An arginine stands on one helix of the target, a BadM/Rrf2 family transcriptional regulator from Paenibacillus aquistagni, with a methionine one turn away and more positive side chains around it. A 69-residue minibinder meets this surface with two helices and an acidic loop. Every structure and binding effect described here comes from a computer model's judgment of the interface, and none is measured.

Target sequence: MQLQITTDYAVRIMRYLLQHKHQLSTAKDMSVELGITYQYFMKVIRRLRKAKLVQSVQGCDGGYRAHPDAAHVTLYQIVEVMEGPLRINRCLEDDCFCNLNATATCDVRRIFAGLQKDLIAKLDAIRIADIGS

Starting binder: ALTKKEIKEIIKLLIIIIIFINKVLNIIDFGLEILNDDDNDEDDEYELQQAISDKIEDFEEEKKRIMSQ

Backbone model:
Amino acid sequence: MQLQITTDYAVRIMRYLLQHKHQLSTAKDMSVELGITYQYFMKVIRRLRKAKLVQSVQGCDGGYRAHPDAAHVTLYQIVEVMEGPLRINRCLEDDCFCNLNATATCDVRRIFAGLQKDLIAKLDAIRIADIGS
Amino acid sequence: ALTKKEIKEIIKLLIIIIIFINKVLNIIDFGLEILNDDDNDEDDEYELQQAISDKIEDFEEEKKRIMSQ
Repeated sequence: MQLQITTDYAVRIMRYLLQHKHQLSTAKDMSVELGITYQYFMKVIRRLRKAKLVQSVQGCDGGYRAHPDAAHVTLYQIVEVMEGPLRINRCLEDDCFCNLNATATCDVRRIFAGLQKDLIAKLDAIRIADIGS
Repeated sequence: ALTKKEIKEIIKLLIIIIIFINKVLNIIDFGLEILNDDDNDEDDEYELQQAISDKIEDFEEEKKRIMSQ
């Protein structure tokens, strides 16, 4: 499993906004500060805004801030916004193995399902606001 | 026949055109992100306008640098 680079960018953006929650930050300033190309920045911050993790404020003094309801946002919530529901294994064909001789295949699937659940729980225990404190 | 100096000026103009096209393609790419989404709002239009303005500013700065070479 390999997370997209845009997921890393989303974590950087959310951490930055949660550290600067009393001010508005522009796309141009944040993209420079965080080392993110403007193109990727605009796409990522839009996804975060649509997920209600970020607010935009229009106007000449406008910018972005963390959504008030995002103060406790977890690392898993960011991963889910950017990647969708986390799945370790996509290549097992349940119907094919279940029909032929499914005992070992069911056990392997159960192991991966347990690992996935544990990984999700570990990621969901990490609050973005607590990273680097 | 074109002089060496005239060829250099033509090359500068071609580079500027390529930079402009790349800025437009970036704006189109972001605009397509918005258009492919069924859940559009007024902030989407504002953000697209802001991206256009920022890219125009970036283009003008790059153009000035190339013209001064």

That arginine is the target's R46, and its helix also presents M42, K43, R49 and K50. Mutations always refer to the binder and are made on the template, the best design so far, beginning with the starting binder.

Q: Which way does affinity move with Y46W/A51S/D58L?

A: Upward, by prediction. On the binder's second helix, Y46 rests on target Q58. The larger W46 keeps that contact and a hydrogen bond to the backbone of target G59, and spreads over target S56, G62, G63 and Y64. L58 trades a salt bridge with target K28 for packing against K28 and Y38, while binder E61 picks up the bridge. S51 only grazes the target. More buried surface plausibly explains the gain, and all three mutations enter the template.

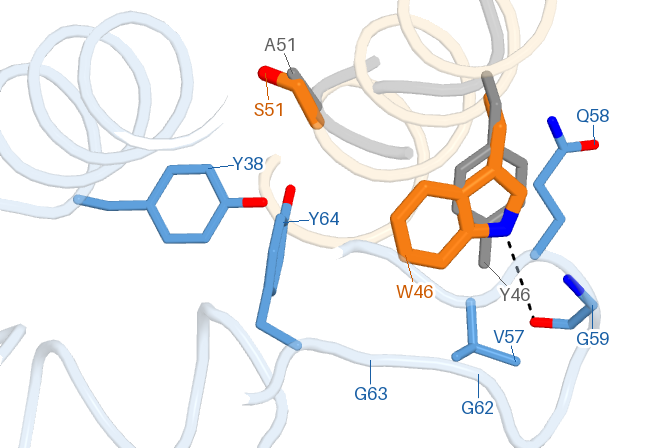
Y46W and A51S near target Y38, Q58 and Y64, with old side chains gray, new ones orange and target residues blue. The close-ups each come from a single predicted structure, whose polar contacts are dashed; the discussion ignores those that don't recur across predictions.

Q: Will L25P/N40I/S53K let the binder engage the target more strongly?

A: No, less strongly, the model predicts. None of these positions has a firm target contact before or after, though binder L58 slips off target K28. Proline lacks the backbone hydrogen that holds a helix together, so P25 may disturb the first helix.

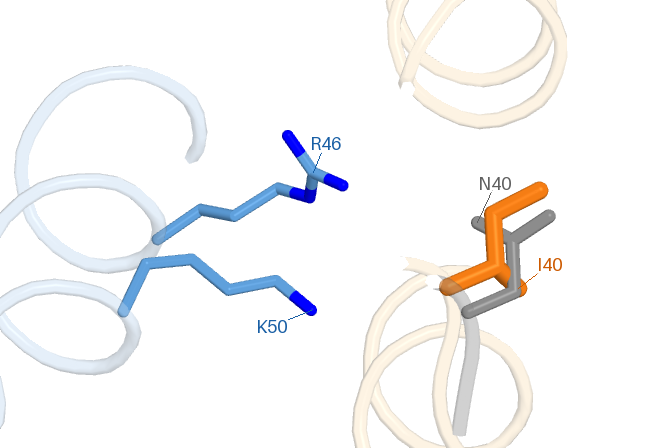
N40I beside target R46 and K50.

Q: Suppose N26S/I34W/E57Y were introduced. What would happen to binding?

A: It is predicted to weaken sharply. S26 hydrogen-bonds to target Q39 where asparagine packed, W34 loses isoleucine's contact with target R46, and Y57 packs on target K28 in place of a salt bridge. Binder F30 and D37 also stop packing on R46, and binder D29 loses its bridge to target K43. The bulky tryptophan may unseat the first helix.

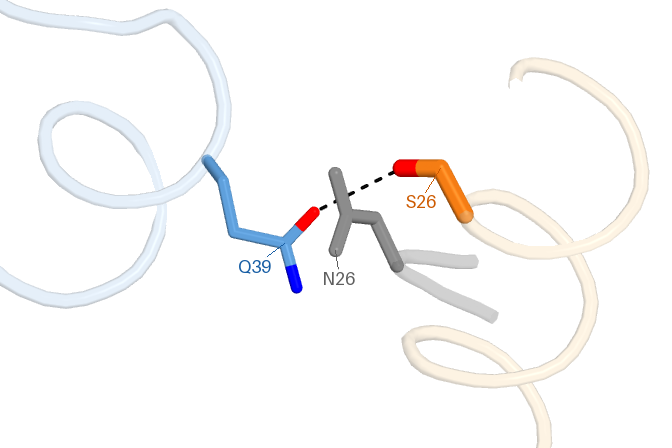
N26S beside target Q39.

Q: Would ordering F30L/D44E/E61L give me a better binder than I have now?

A: No, a far worse one by prediction, with no reliable pose. In the template, F30 covers target M42, K43 and R46, D44 pairs with target R46, R49 and K50, and E61 pairs with target K28. Shrinking a hydrophobic contact, lengthening a well-placed acid and removing another could each contribute.

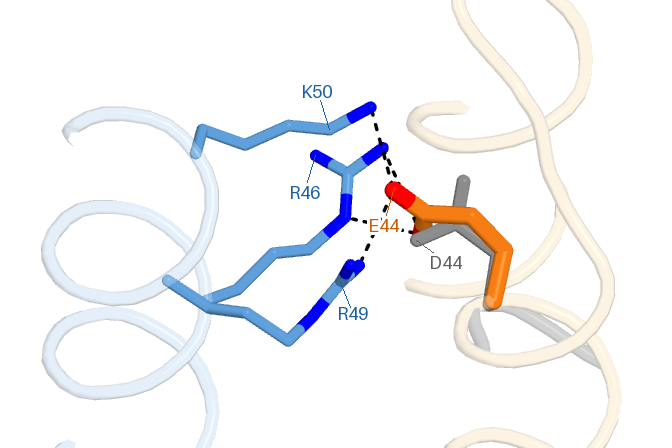
D44E with target R46, R49 and K50.

Q: What's the likely effect of D29Y/W46T/D54I?

A: A large predicted loss, and the binder cannot be placed with confidence. The mutations remove D29's bonds to target Q39 and K43, W46's broad ring, and D54's hydrogen bond to target Y38. Threonine is presumably too small to cover what tryptophan did, but three anchors change at once.

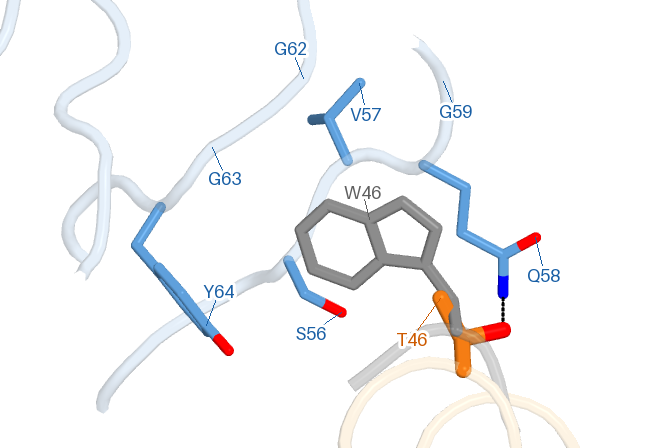
W46T with target S56, Q58, G59 and Y64.

Q: In which direction does F30M/W46N/E47W move affinity?

A: Downward, in the model. M30 merely brushes target M42, and N46 retains only target Q58. The template's E47 packs among target M42, R49 and Y64, bonding to the last two, whereas W47 lies against target M42 and R46 instead. Binder I34 and D37 also stop packing on R46, which suggests a looser fit overall.

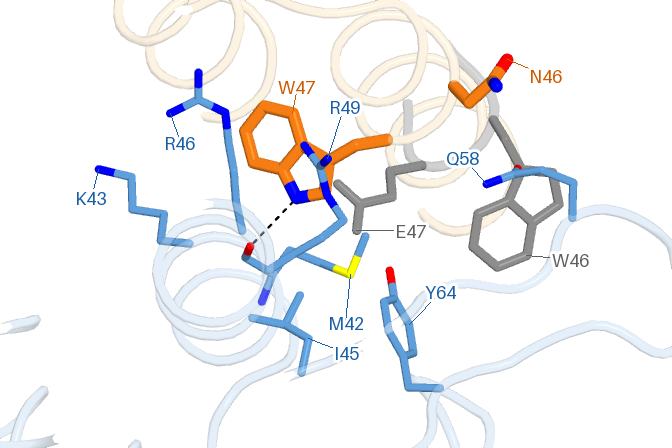
E47W and W46N with target M42, R46, R49, Q58 and Y64.

Q: Will N26F/E47F strengthen the binder's hold?

A: No, the predicted hold is far weaker, and no convincing pose emerges. N26 normally sits against target Q39, and E47 between target M42, R49 and Y64. Phenylalanine cannot make glutamate's polar bonds, and a rigid ring may crowd either spot.

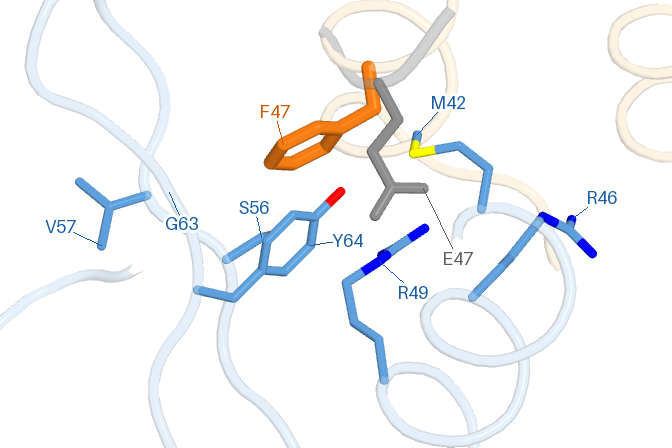
E47F with target M42, R46, R49 and Y64.

Q: Suppose the binder carried E33K/D39S/Q50V. How would binding change?

A: It is expected to weaken. E33 lies at the fringe of target K43 and R46, and K33 has no lasting contact. S39 keeps the loop's backbone hydrogen bond to target K50, and V50 stays peripheral. Binder D29 loses its bridge to K43, and binder I34 and D37 no longer pack on R46. Shedding negative charge beside so positive a surface is a plausible cause.

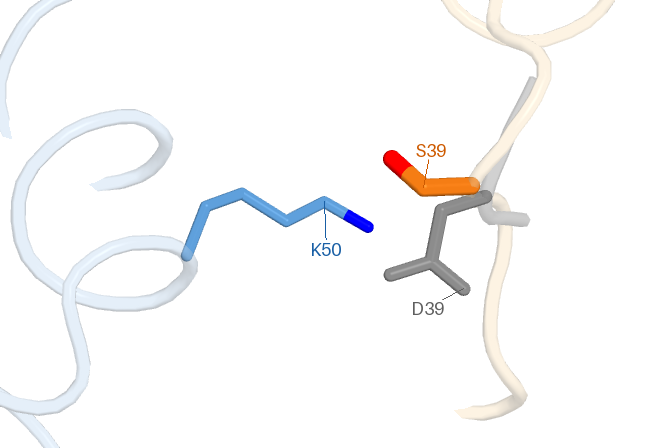
D39S beside target K50.

Q: Would ordering F30Y/E47D/L58K get me a better binder?

A: No, a worse one, as modelled. Y30 keeps target M42 and K43 but misses R46. The shorter D47 still bonds to target R49 and Y64 but no longer packs on them. K58 leaves target K28, perhaps repelled by its like charge. Binder Q50 gains a backbone hydrogen bond, but binder D43, W46 and D54 each lose a polar contact.

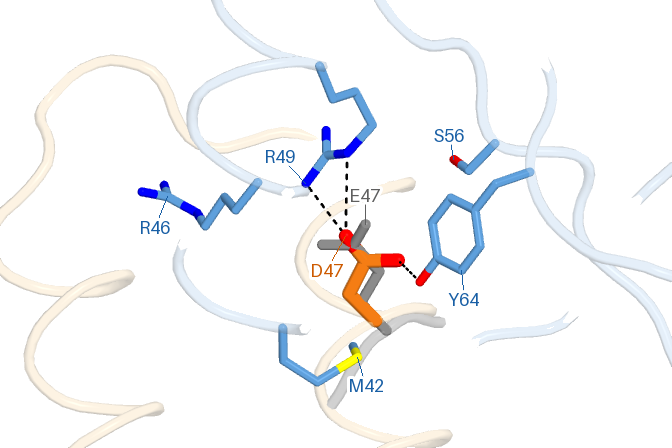
E47D with target M42, R49 and Y64.

Q: What's the likely effect of E33L/D43H/E61M?

A: No real change is predicted, so the template stays. L33 is as marginal as the glutamate was. H43 gives up the salt bridge to target R49 but still packs there and hydrogen-bonds to target S56. M61 lets go of target K28, as does binder L58. Neither lost salt bridge seems essential in this combination.

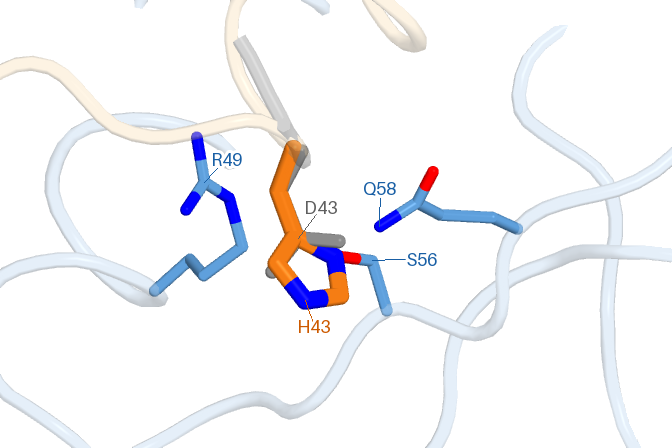
D43H with target R49, S56 and Q58.

Q: Where does affinity go with D39K/E47Y?

A: Steeply downward by prediction, with no trustworthy pose. K39 puts a positive charge where the binder's loop meets target K50. Y47 puts a large ring in glutamate's place among target M42, R49 and Y64. Repulsion, crowding or both could be responsible.

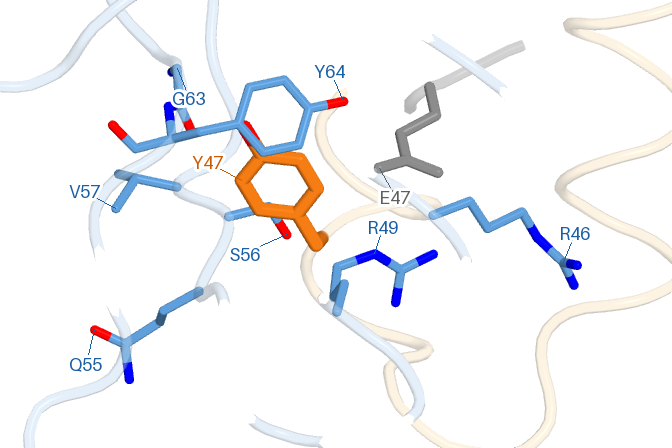
E47Y, laid onto the template's pose, with target R46, R49 and Y64.

Q: Will D37Q/D43N make the binder engage more strongly?

A: No, less strongly, according to the model. In the loop, D37's packing and salt bridge with target R46 give way to a hydrogen bond from Q37. N43 keeps its packing on target R49 and its hydrogen bonds to target S56 and Q58, but loses the salt bridge. Neutralizing two acids probably lessens attraction to the arginines.

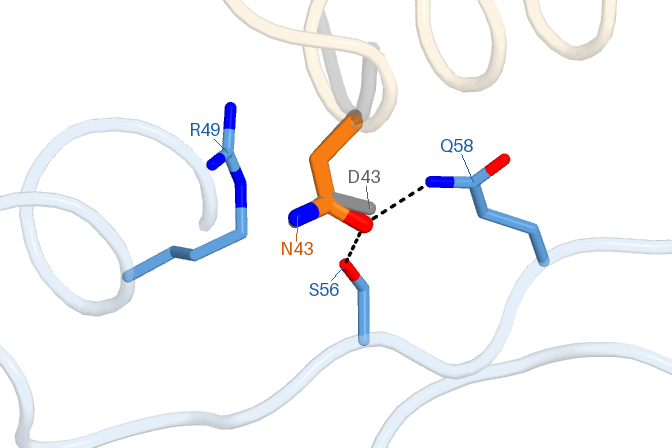
D43N with target R49, S56 and Q58.

Q: Suppose F30M/K55E were made. What would binding do?

A: The model expects it to weaken. M30 holds none of phenylalanine's contacts with target M42, K43 and R46, and E55 only skims target Y38, where lysine packed. Binder D29 and D37 lose contacts too. A flat ring may seat the first helix better than a flexible chain does.

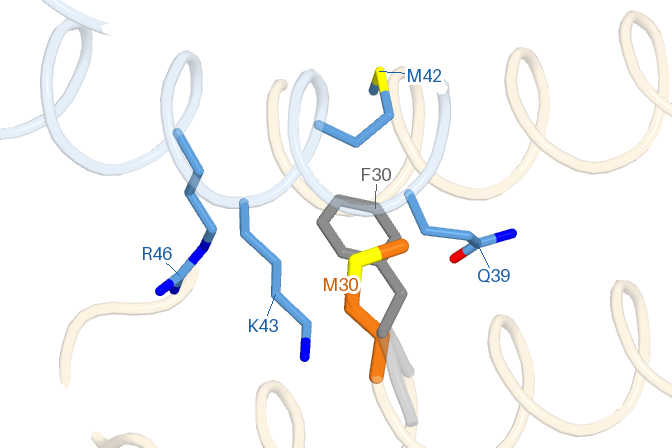
F30M with target Q39, M42, K43 and R46.

Q: Would I get a better binder by ordering F30M/D37L/E61D?

A: No, a worse one is predicted. All three positions lose touch with the target: M30 with the patch around M42, L37 with R46, and the shortened D61 with K28. Binder D39 and D43 also lose bonds to target K50 and R49, suggesting that the loosening spreads along the interface.

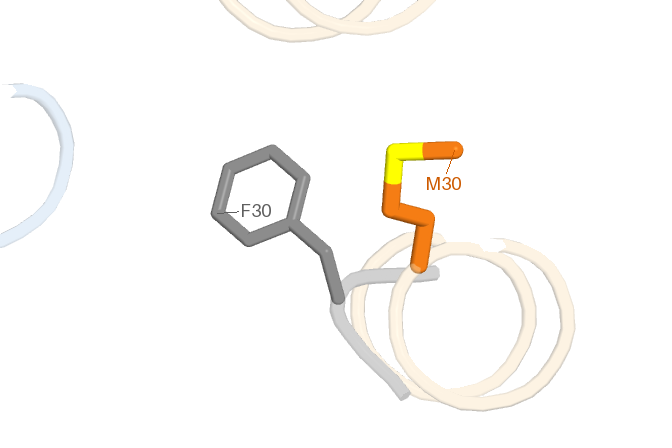
F30M, with the old binder laid onto the new pose and no target residue close enough to draw.

Q: What's the likely effect of E42V/D43N/E47M?

A: A predicted gain. M47 forgoes glutamate's polar bonds but packs on target M42, R49 and Y64 and now R46 as well. A slender, nonpolar chain plausibly suits the methionine, ring and arginine stems lining this spot. N43 keeps its hydrogen bonds without the salt bridge, and V42 loses a backbone hydrogen bond to target Q58. Binder D39 gains a bridge to target K50, and binder D44 packs on target R46. D43N has now appeared in both a loss and a gain, so its own effect is unclear. All three mutations join the template.

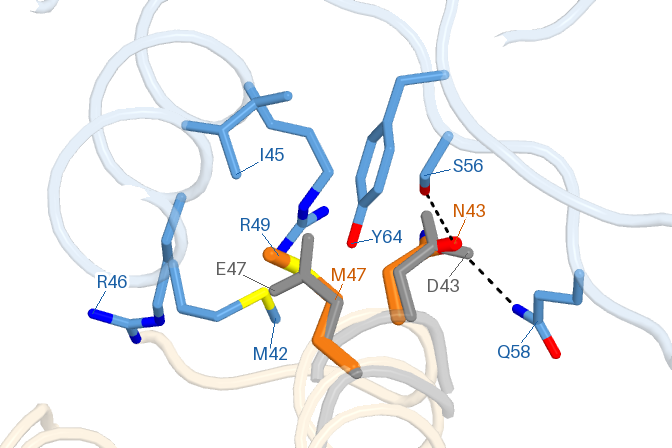
E47M and D43N with target M42, R46, R49, S56, Q58 and Y64.

Q: Which way does N26Q/M47L shift affinity?

A: Far downward, in the prediction, and the pose becomes uncertain. Both changes look mild. However, N26 packs and makes a backbone hydrogen bond at target Q39, where extra length may not fit, and branched leucine may not follow methionine's path between target M42, R46, R49 and Y64.

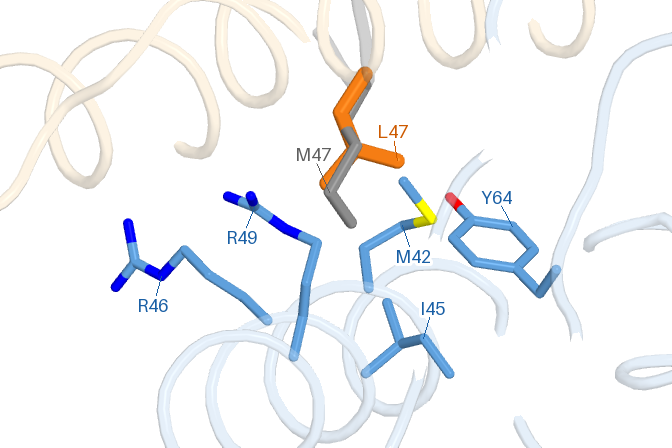
M47L with target M42, R46, R49 and Y64.

Q: Will K23M/S53K let the binder grip the target more strongly?

A: Yes, more strongly, as computed. Neither position, one on each helix, makes steady contact before or after, so direct contacts do not explain the result. Binder S51 now packs on target Y38 and M42, perhaps through a small shift of the helices. S53K also appeared in an earlier loss and cannot be credited alone. Both mutations pass into the template.

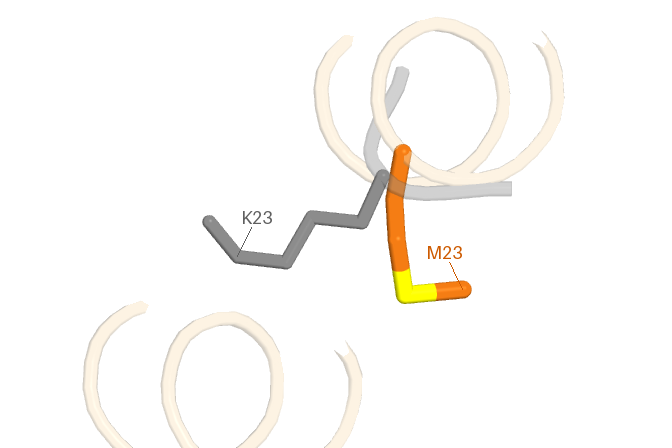
K23M, with no target residue close enough to draw.

Q: Suppose W46L/M47R were introduced. What would become of binding?

A: It is predicted to fall a long way, leaving no dependable pose. Leucine offers less surface than W46 to target S56, Q58, G62 and Y64. Arginine replaces M47 with a positive charge between target R46 and R49, where it is probably repelled.

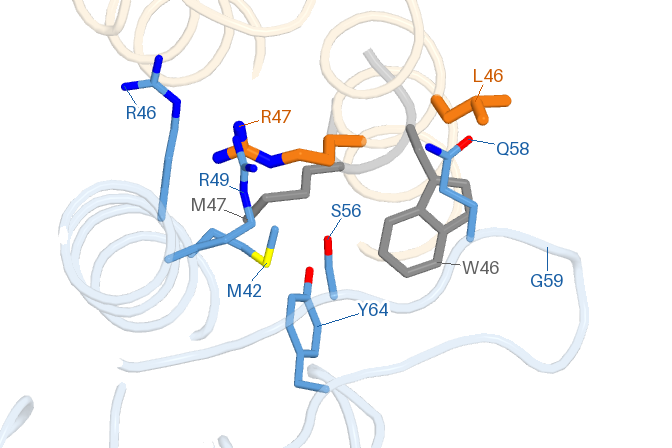
W46L and M47R, laid onto the template's pose, with target M42, R46, R49, Q58 and Y64.

Q: Would ordering D39E/N43Y/W46L improve on the binder I have?

A: No, it is predicted to be worse. E39 keeps the backbone hydrogen bond to target K50 but loses the salt bridge. Y43 packs on target R49 without asparagine's hydrogen bonds to target S56 and Q58. L46 reaches only Q58, consistent with this patch preferring a broad ring.

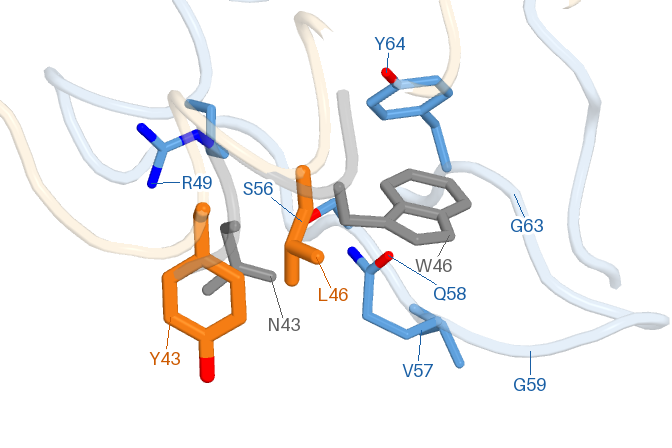
W46L and N43Y with target R49, S56, Q58 and Y64.

The best design overall carries K23M/E42V/D43N/Y46W/E47M/A51S/S53K/D58L. Its interface is modelled with confidence, and it is predicted to bind far better than the starting binder.

Final binder: ALTKKEIKEIIKLLIIIIIFINMVLNIIDFGLEILNDDDNDVNDEWMLQQSIKDKIELFEEEKKRIMSQ

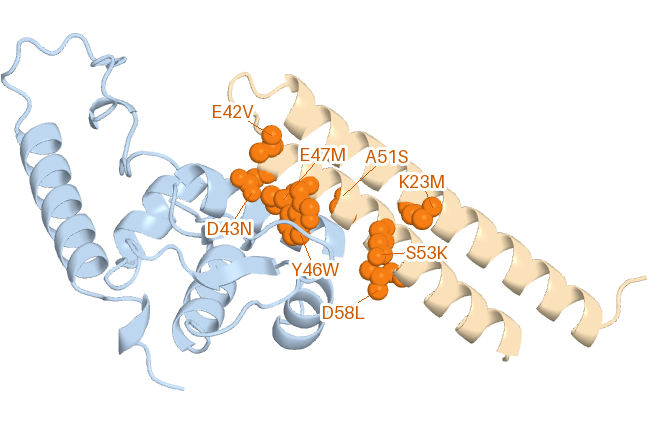
The final complex, with the target pale blue, the binder pale orange and side chains that differ from the start as orange spheres.

Since every design changes several residues, advice on any one position is an inference. The predictions favor a hydrophobic center on the binder: phenylalanine at 30 over target M42, K43 and R46, tryptophan at 46 across the target's strands and glycine-rich loop, and methionine at 47 among target M42, R46, R49 and Y64. Around it they favor acids at binder 29, 37, 39 and 44, facing target K43, R46, R49 and K50. Binder 43 suits a compact polar side chain that hydrogen-bonds to target S56, with no need for a charge. At the far end, binder D54, K55 and L58 lie against target Y38, while binder E57 and E61 pair with target K28.

The predictions discourage smaller side chains at binder 46, replacing F30 or N26, and aromatic rings, leucine or arginine at 47. They also weigh against proline in the first helix, extra bulk at binder 34, and lysine at binder 33, 39 or 58, where it faces the target's own positive charges.